Engineer: The target is a winged helix-turn-helix domain-containing protein from Faecalibacillus faecis: MNDRLNDRLNDRLNDRLNDRLNDRLNSSMKGILEQLYIDPGYSVTELSKLLGISRTTVSNSIKKLKNQGIIERVGNNKKGYWKIKR

The starting binder is an antibody Fv: VH: QVQLQQSGPGLVKPSQTLSLTCGISGDSISASGIAWNWLRQSPSRGLEWLGRTRYLGGVENDYAVSMKSRITINPDTSRNQFSLQLNSVTPEDTAVYYCARMTTSSYTAGDDNGHVWGRGTLVTVSS VL: QSVLTQPPSASGTPGQRVTISCSGSSSNLGYNIVNWYQQVPGKPPKLLIYYNNSRPSGVSDRFSGSKSGTSASLAISGLQSEDEADYYCEAFDFSIMSFVFGGGTKLTVL

This is the structural model for those sequences.
């Protein structure tokens, strides 16, 4: 891809990933963000299956993303979704 | 039962703007997290995802990178519908255009796993 | 040319098992779930398989899906004449930030 196409591809998701994913985010946290971009309603169980990582790893990664202000919960823990903050 | 009703002209001249509308019954355009999509299908290009609109604390629009310079998708809560505007069309934009509700997570799925497609609208771009 | 590669056609006789392949790359099938759609001529696509191998309600258990690495497969057992349709695989591709489809496979029931 040329540089202009890559810039357009990155306007929404990659700005969040590059600006908020910096060197402090591990691969599990990055994978979770990518899946939540696709569908913000994925559960811990669904994310665990999608990413091939344990439910505990998913839960811990979500806590880290939340504590860093990268995502926020909308609705309750059982019936809601994860919004990626801009 | 969610149903989608498409409307718009079937013939558009080159360089003009293609405009289509998708009406929603049985669900709300502003339902949190639900993705409302536009796609198209032609013999030469097959199925293509064009973009979507969602409410995630506000309107969030996502467009295919190939369409980003020409496309706009707008929700209209007062009429419970969403629109497609595709600028500067050429004959290569001739296709059947579909609107669709597309989700697969347990939060956003329904009895039909959240997938409902409109009937399609053939749009021909020709002089 | 489609990002996901499917055979353009497949065929079988009633009662047989037929598989349809879908080949992608690390940026799509290697990372993400595959969905499958069935399209009968003159109708819009219908979701057949989601989340790699799950069936929506109302879809026969004769349809099954699998995904391994950058490849996916749709299997149809006990082939019936009403299975004659076009079949598409679909996945999200992070390199272009778009949902991408296979070119489609026309299934003929002989």

Where do they meet?

Analyst: H: and L: mark the heavy and light chains, each numbered sequentially; unprefixed residues are the target's. CDR-L3 covers Glu34, Tyr37 and Ile38 on one helix, while CDR-L1 and CDR-L2 reach Leu50. CDR-H3 hydrogen-bonds to Asp39 and Glu46, and CDR-H2 lies against Pro40 and Tyr81. All structures and outcomes here are model predictions, untested by experiment.

Engineer: What do H:Glu60→Tyr and H:Ser106→Arg together do to affinity?

Analyst: They leave predicted affinity about unchanged, so the start remains the incumbent. In CDR-H2, H:Glu60's salt bridges to Arg12 and Arg86 give way to a tyrosine grazing Lys83. In CDR-H3, H:Arg106 only brushes Lys79, where serine hydrogen-bonded to Glu46. The pose shifts and H:Thr108 bonds to Glu46 instead, perhaps compensating.

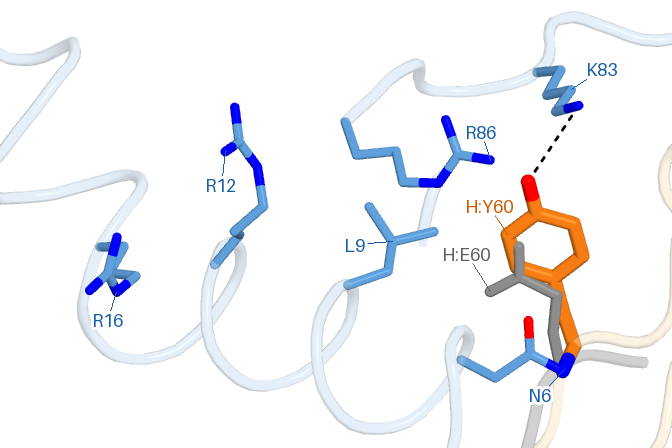
H:Glu60→Tyr, with the old side chain gray, the new one orange, and target residues including Arg12, Lys83 and Arg86 blue. Each close-up shows one of several predicted models, with close polar atoms joined by dashes; some don't hold up in repeat predictions, and the text doesn't count them.

Engineer: How does L:Tyr51→Leu compare with the incumbent?

Analyst: It probably matches it, and is not kept. This CDR-L2 tyrosine rests on Glu46 and Leu50; the smaller leucine keeps only Glu46. New hydrogen bonds from H:Thr104 to Asp39 and Tyr42 may offset the loss.

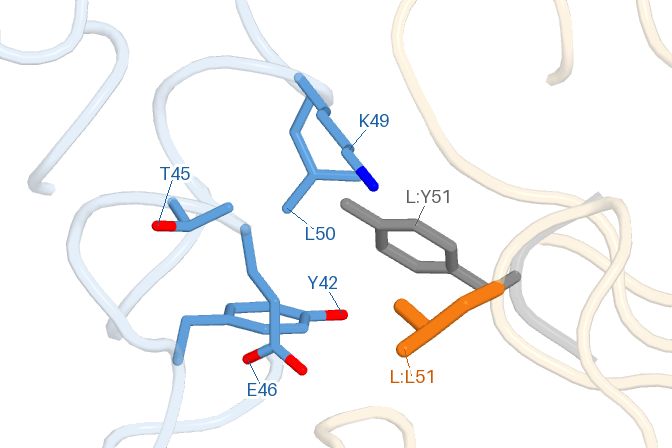
L:Tyr51→Leu with Tyr42, Glu46 and Leu50.

Engineer: Tell me plainly whether H:Leu56→Arg helps or harms binding.

Analyst: Harms, severely, in the prediction. The CDR-H2 leucine lies against Pro40 and Tyr81, and the variant has no reliable pose. Those rings likely suit a compact hydrocarbon better than a long, charged side chain.

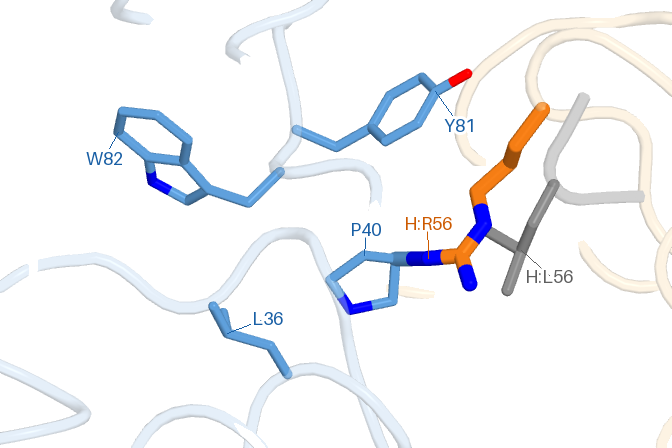
H:Leu56→Arg with Pro40, Tyr81 and Trp82.

Engineer: With H:Thr104→Tyr, does the binder hold on any differently?

Analyst: Not really; the modelled hold is similar, so threonine stays. This CDR-H3 position trades a backbone hydrogen bond to Asp39 for packing against Asp39, Pro40 and Tyr81. The binder moves, losing some H:Ser105 packing and the H:Glu60 bridge to Arg12, which may cancel any gain.

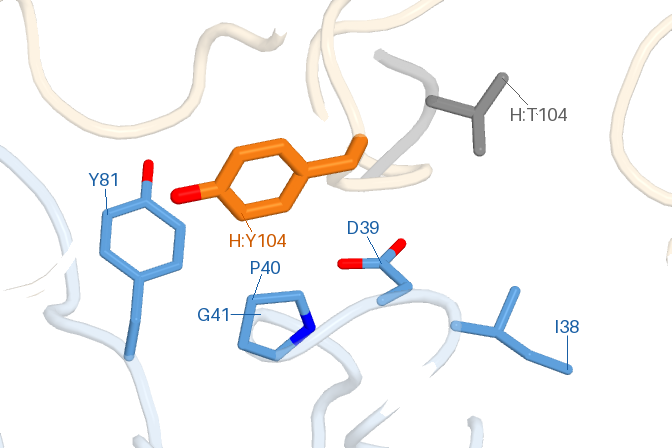
H:Thr104→Tyr with Asp39, Pro40 and Tyr81, the old binder overlaid on the new pose.

Engineer: What does L:Ser95→Glu do to affinity?

Analyst: Leaves it about the same, as computed, and the incumbent stands. The pose shifts, but neither residue makes lasting target contact from this CDR-L3 position, so the added charge has no steady partner.

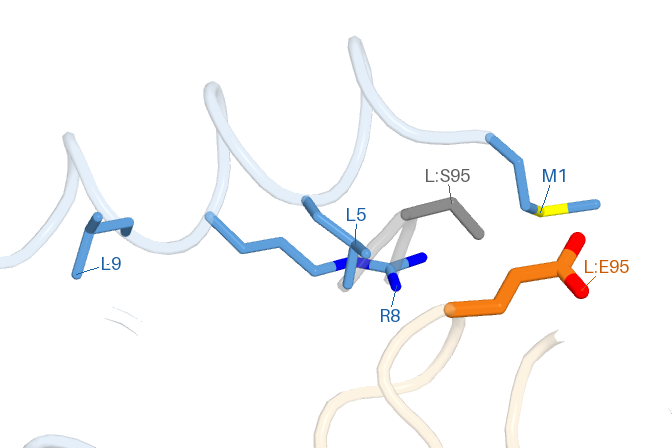
L:Ser95→Glu with Leu5, Arg8 and Leu9.

Engineer: Evaluate L:Ile33→Pro against the incumbent.

Analyst: It probably performs alike, so isoleucine stays. Despite a shifted pose, both nonpolar residues meet Leu50 from CDR-L1, apparently doing the same job.

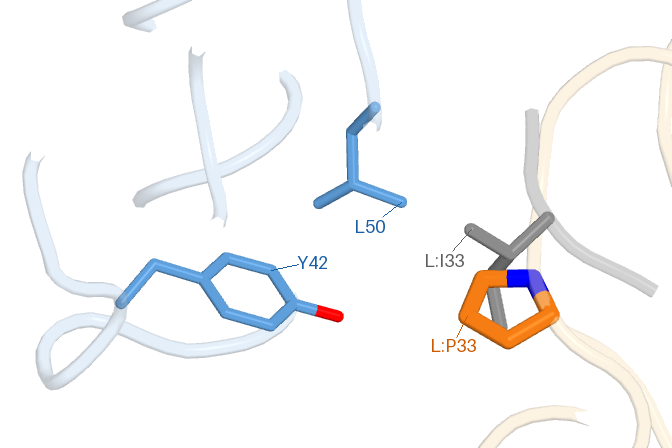
L:Ile33→Pro with Tyr42 and Leu50.

Engineer: Does H:Glu60→Trp help or harm?

Analyst: It harms predicted binding. Glutamate pairs with Arg12 and Arg86, whereas the tryptophan variant cannot be placed with confidence. The earlier tyrosine variant gives up those bridges without a net cost, so bulk may matter more than charge, though its second swap clouds the comparison.

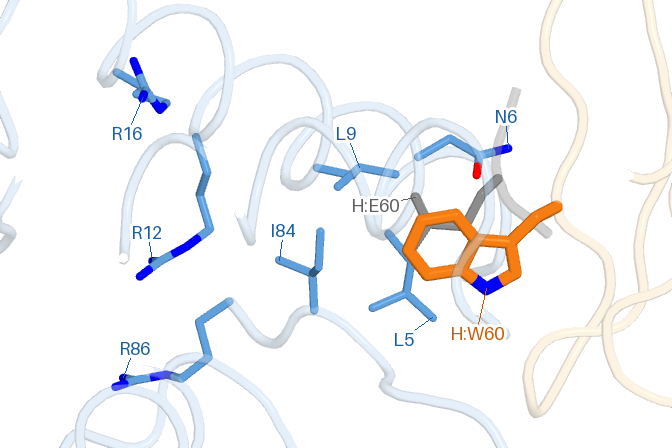
H:Glu60→Trp with Arg12, Arg16 and Arg86.

Engineer: If we swap in H:Tyr107→Lys, does the hold change?

Analyst: Yes, it is predicted to hold better, and becomes the incumbent. The CDR-H3 tyrosine lies across Gly41, Lys79, Gly80 and Tyr81; lysine merely skims Glu46. In the shifted pose, H:Ser32 gains a backbone hydrogen bond to Tyr81 and H:Arg54 meets Pro40, although it also nears the like-charged Arg86 and H:Ser105 loses its bond to Asp39. Repositioning may be the benefit, but these contacts do not settle it.

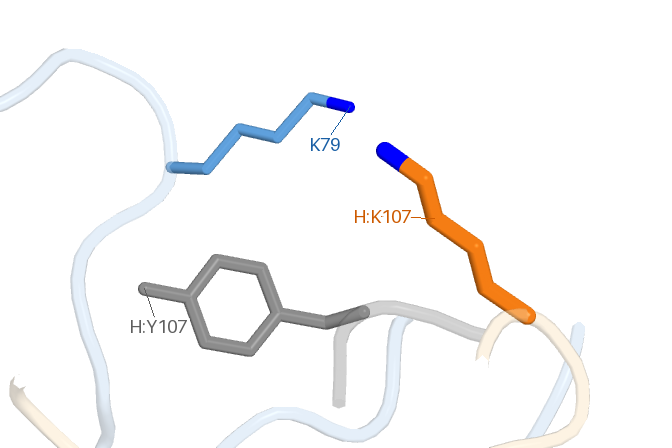
H:Tyr107→Lys with Lys79, the old binder overlaid on the new pose.

Engineer: Tell me what L:Tyr31→Asp does to affinity.

Analyst: Predicted affinity stays level, so the incumbent stands. The CDR-L1 tyrosine hardly reaches Glu34 and Gln35, while aspartate forms a salt bridge with Arg4. The accompanying shift takes H:Thr104 off Ile38, possibly evening things out.

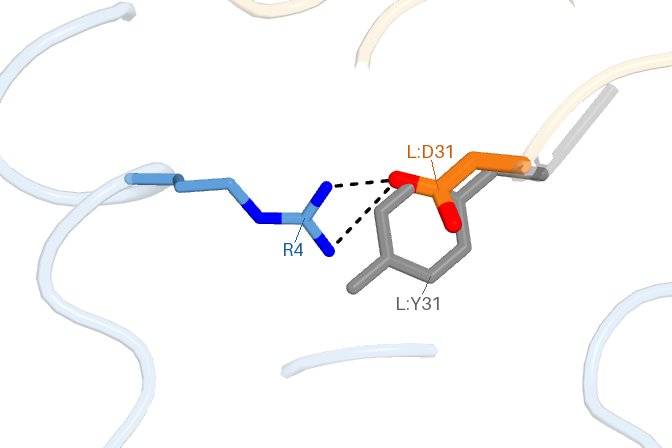
L:Tyr31→Asp with Arg4, the old binder overlaid on the new pose.

Engineer: How does H:Leu56→Ile measure up?

Analyst: It probably matches the incumbent, and leucine remains. Isoleucine keeps Pro40 and Tyr81 and adds Lys83, while H:Thr104 loses a hydrogen bond to Tyr42. Set beside arginine, this suggests that nonpolar character matters more here than exact branching.

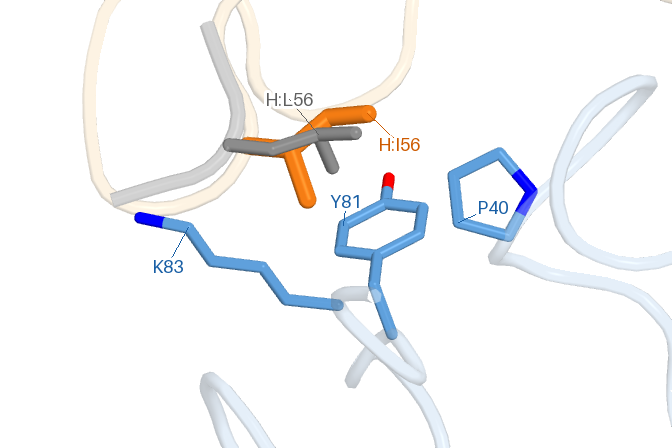
H:Leu56→Ile with Pro40, Tyr81 and Lys83, the old binder overlaid on the new pose.

Engineer: Do L:Ile33→Phe and L:Met97→Phe together help or harm?

Analyst: Neither, really, by prediction, so the pair is set aside. L:Ile33 now only grazes Leu50, whereas phenylalanine spreads over Tyr42, Glu46, Lys49 and Leu50. In CDR-L3, L:Phe97 keeps methionine's contact with Tyr37 and adds Leu9. However, H:Ser32 loses its backbone bond to Tyr81 and H:Arg54 leaves Pro40, perhaps offsetting the wider coverage.

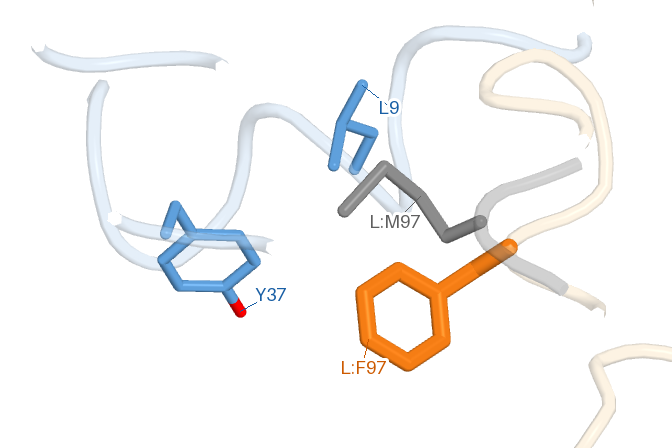
L:Met97→Phe with Leu9 and Tyr37, the old binder overlaid on the new pose.

Engineer: With H:Gly57→Met and L:Phe94→Leu, does it hold on differently?

Analyst: Yes, its predicted hold is far weaker, with no dependable pose. In the incumbent, H:Gly57 in CDR-H2 just reaches Val74, and L:Phe94 in CDR-L3 rests on Glu34. Methionine might crowd its loop, or leucine might cover the helix poorly; the effects cannot be separated.

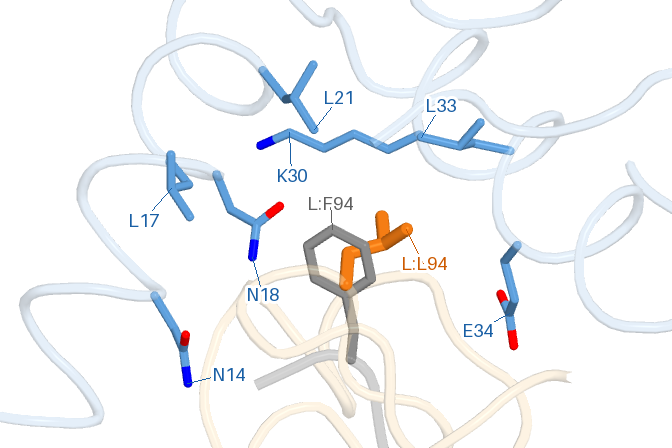
L:Phe94→Leu with Lys30, Leu33 and Glu34.

Engineer: What does combining L:Tyr31→Asp and L:Ile33→Phe do to affinity?

Analyst: Raises it, in the model, and both join the incumbent. Where the old residues make glancing contact, L:Asp31 forms salt bridges with Arg4 and Arg8 and a backbone hydrogen bond to Gln35, while L:Phe33 covers Tyr42, Glu46, Lys49 and Leu50. Neither earlier variant carrying one of these swaps improves, so charge pairing and broad aromatic packing may cooperate in the shifted pose.

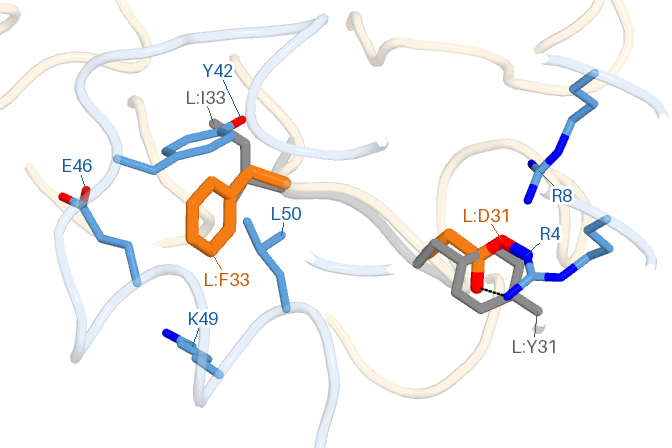
L:Tyr31→Asp and L:Ile33→Phe with Arg4, Arg8, Tyr42 and Leu50, the old binder overlaid on the new pose.

Engineer: Evaluate H:Ser105→Ile against that incumbent.

Analyst: It probably outperforms it, and is carried forward. Serine by now only brushes Asp39, and isoleucine has no consistent target contact. Elsewhere, H:Arg54 regains Pro40, H:Leu56 makes a backbone hydrogen bond to Lys83 and H:Thr104 bonds to Asp39, though H:Ser32 loses a bond to Tyr81. The benefit looks indirect, perhaps through the shape of CDR-H3.

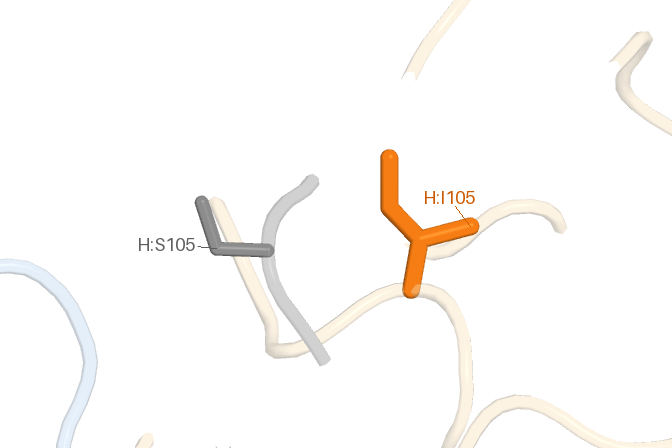
H:Ser105→Ile, the old binder overlaid on the new pose, with no target residue near enough to draw.

Engineer: Plainly, does L:Phe92→Asp help or harm?

Analyst: It greatly harms predicted binding, leaving no trustworthy pose. This CDR-L3 ring sits against Tyr37 and Ile38. A carboxylate is costly to take out of water and likely a poor partner for that hydrophobic patch.

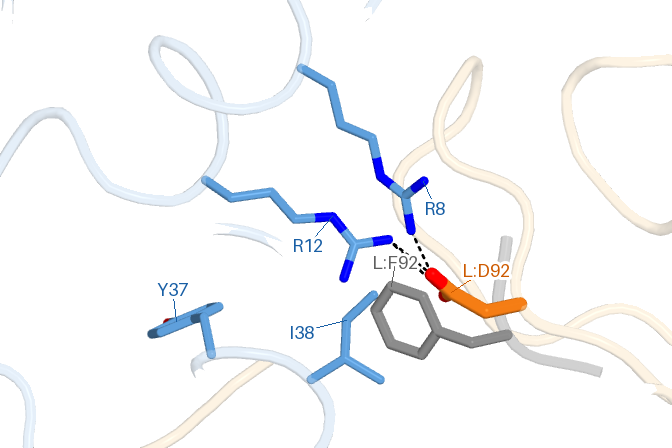
L:Phe92→Asp with Tyr37 and Ile38.

Engineer: If we swap in H:Ser106→Asn and L:Tyr51→Ile, is the hold any different?

Analyst: Yes, the modelled hold drops sharply. H:Ser106's hydrogen bond to Glu46 gives way to a faint touch on Lys79, and L:Ile51 keeps Glu46 but loses Tyr42. As the pose moves, H:Arg54, H:Asp62 and H:Lys107 also lose packing. Other swaps at both positions are tolerated in the starting design, so the pairing or the newer background may matter; neither swap can be blamed alone.

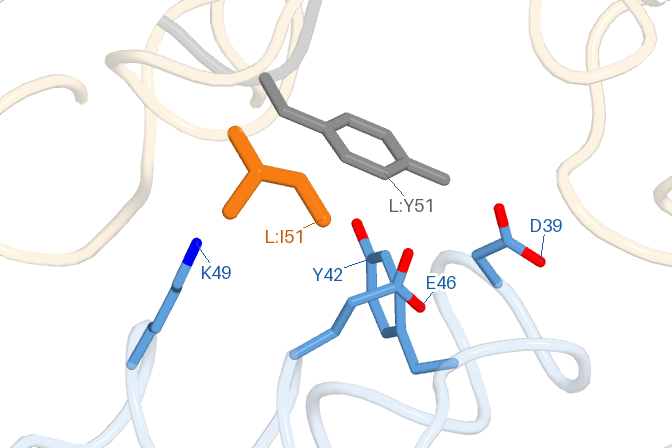
L:Tyr51→Ile with Tyr42, Glu46 and Lys49.

Engineer: What does L:Phe94→Gly do to affinity?

Analyst: Lowers it steeply, by prediction, and the pose becomes uncertain. Phenylalanine covers Glu34 and Ile38. Glycine has no side chain to replace that surface and may also loosen CDR-L3.

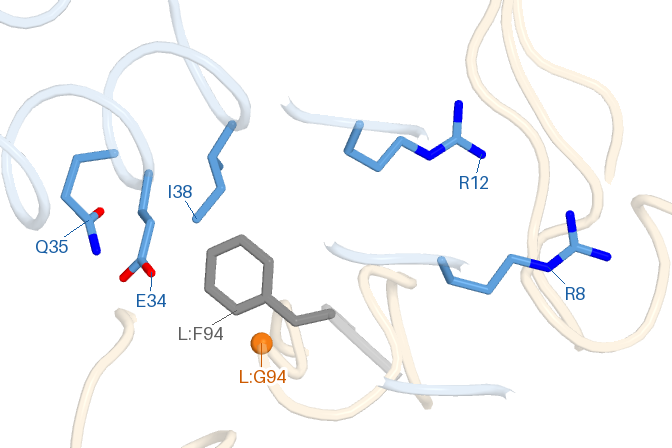
L:Phe94→Gly with Arg8, Glu34 and Ile38.

Engineer: Which design comes out best?

Analyst: The one carrying H:Tyr107→Lys, L:Tyr31→Asp, L:Ile33→Phe and H:Ser105→Ile. It is predicted to be far better than the start, with a confidently modelled interface: VH: QVQLQQSGPGLVKPSQTLSLTCGISGDSISASGIAWNWLRQSPSRGLEWLGRTRYLGGVENDYAVSMKSRITINPDTSRNQFSLQLNSVTPEDTAVYYCARMTTISKTAGDDNGHVWGRGTLVTVSS VL: QSVLTQPPSASGTPGQRVTISCSGSSSNLGDNFVNWYQQVPGKPPKLLIYYNNSRPSGVSDRFSGSKSGTSASLAISGLQSEDEADYYCEAFDFSIMSFVFGGGTKLTVL

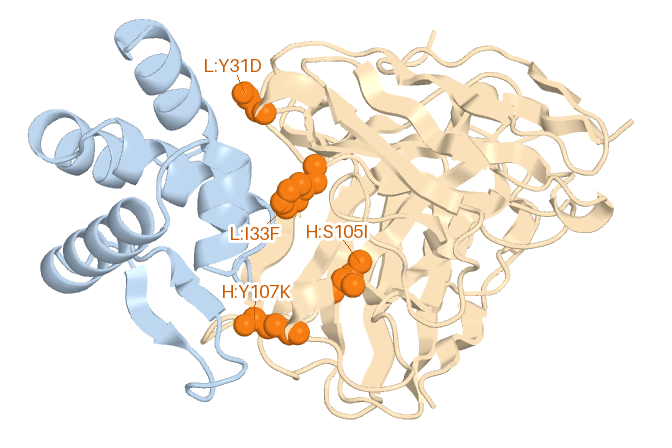
The whole final complex, with the target pale blue, the binder pale orange and side chains that differ from the start as orange spheres.

Engineer: So what does this target want from a binder?

Analyst: The predictions favor aromatic cover for Glu34, Tyr37 and Ile38, supplied by L:Phe92 and L:Phe94, and leucine or isoleucine at H:56 against Pro40 and Tyr81. They also favor an acidic L:Asp31 near Arg8 together with an aromatic L:Phe33 over Tyr42, Glu46 and Leu50.

In CDR-H3 they prefer H:Ile105, apparently for indirect reasons, and H:Lys107, which in the final model lies along Gly41, Lys79 and Tyr81 and hydrogen-bonds to the Gly80 backbone. The small hydroxyl residues H:Thr104 and H:Ser106 bond to Asp39 and Glu46, respectively. H:Arg52 and H:Arg54 bond to the backbone around Tyr37, though no variant tests them.

The predictions disfavor arginine at H:56, aspartate at L:92, glycine at L:94 and tryptophan at H:60, as well as H:Met57 paired with L:Leu94 and H:Asn106 paired with L:Ile51. Above all, they favor keeping the target's hydrophobic patches covered by nonpolar side chains.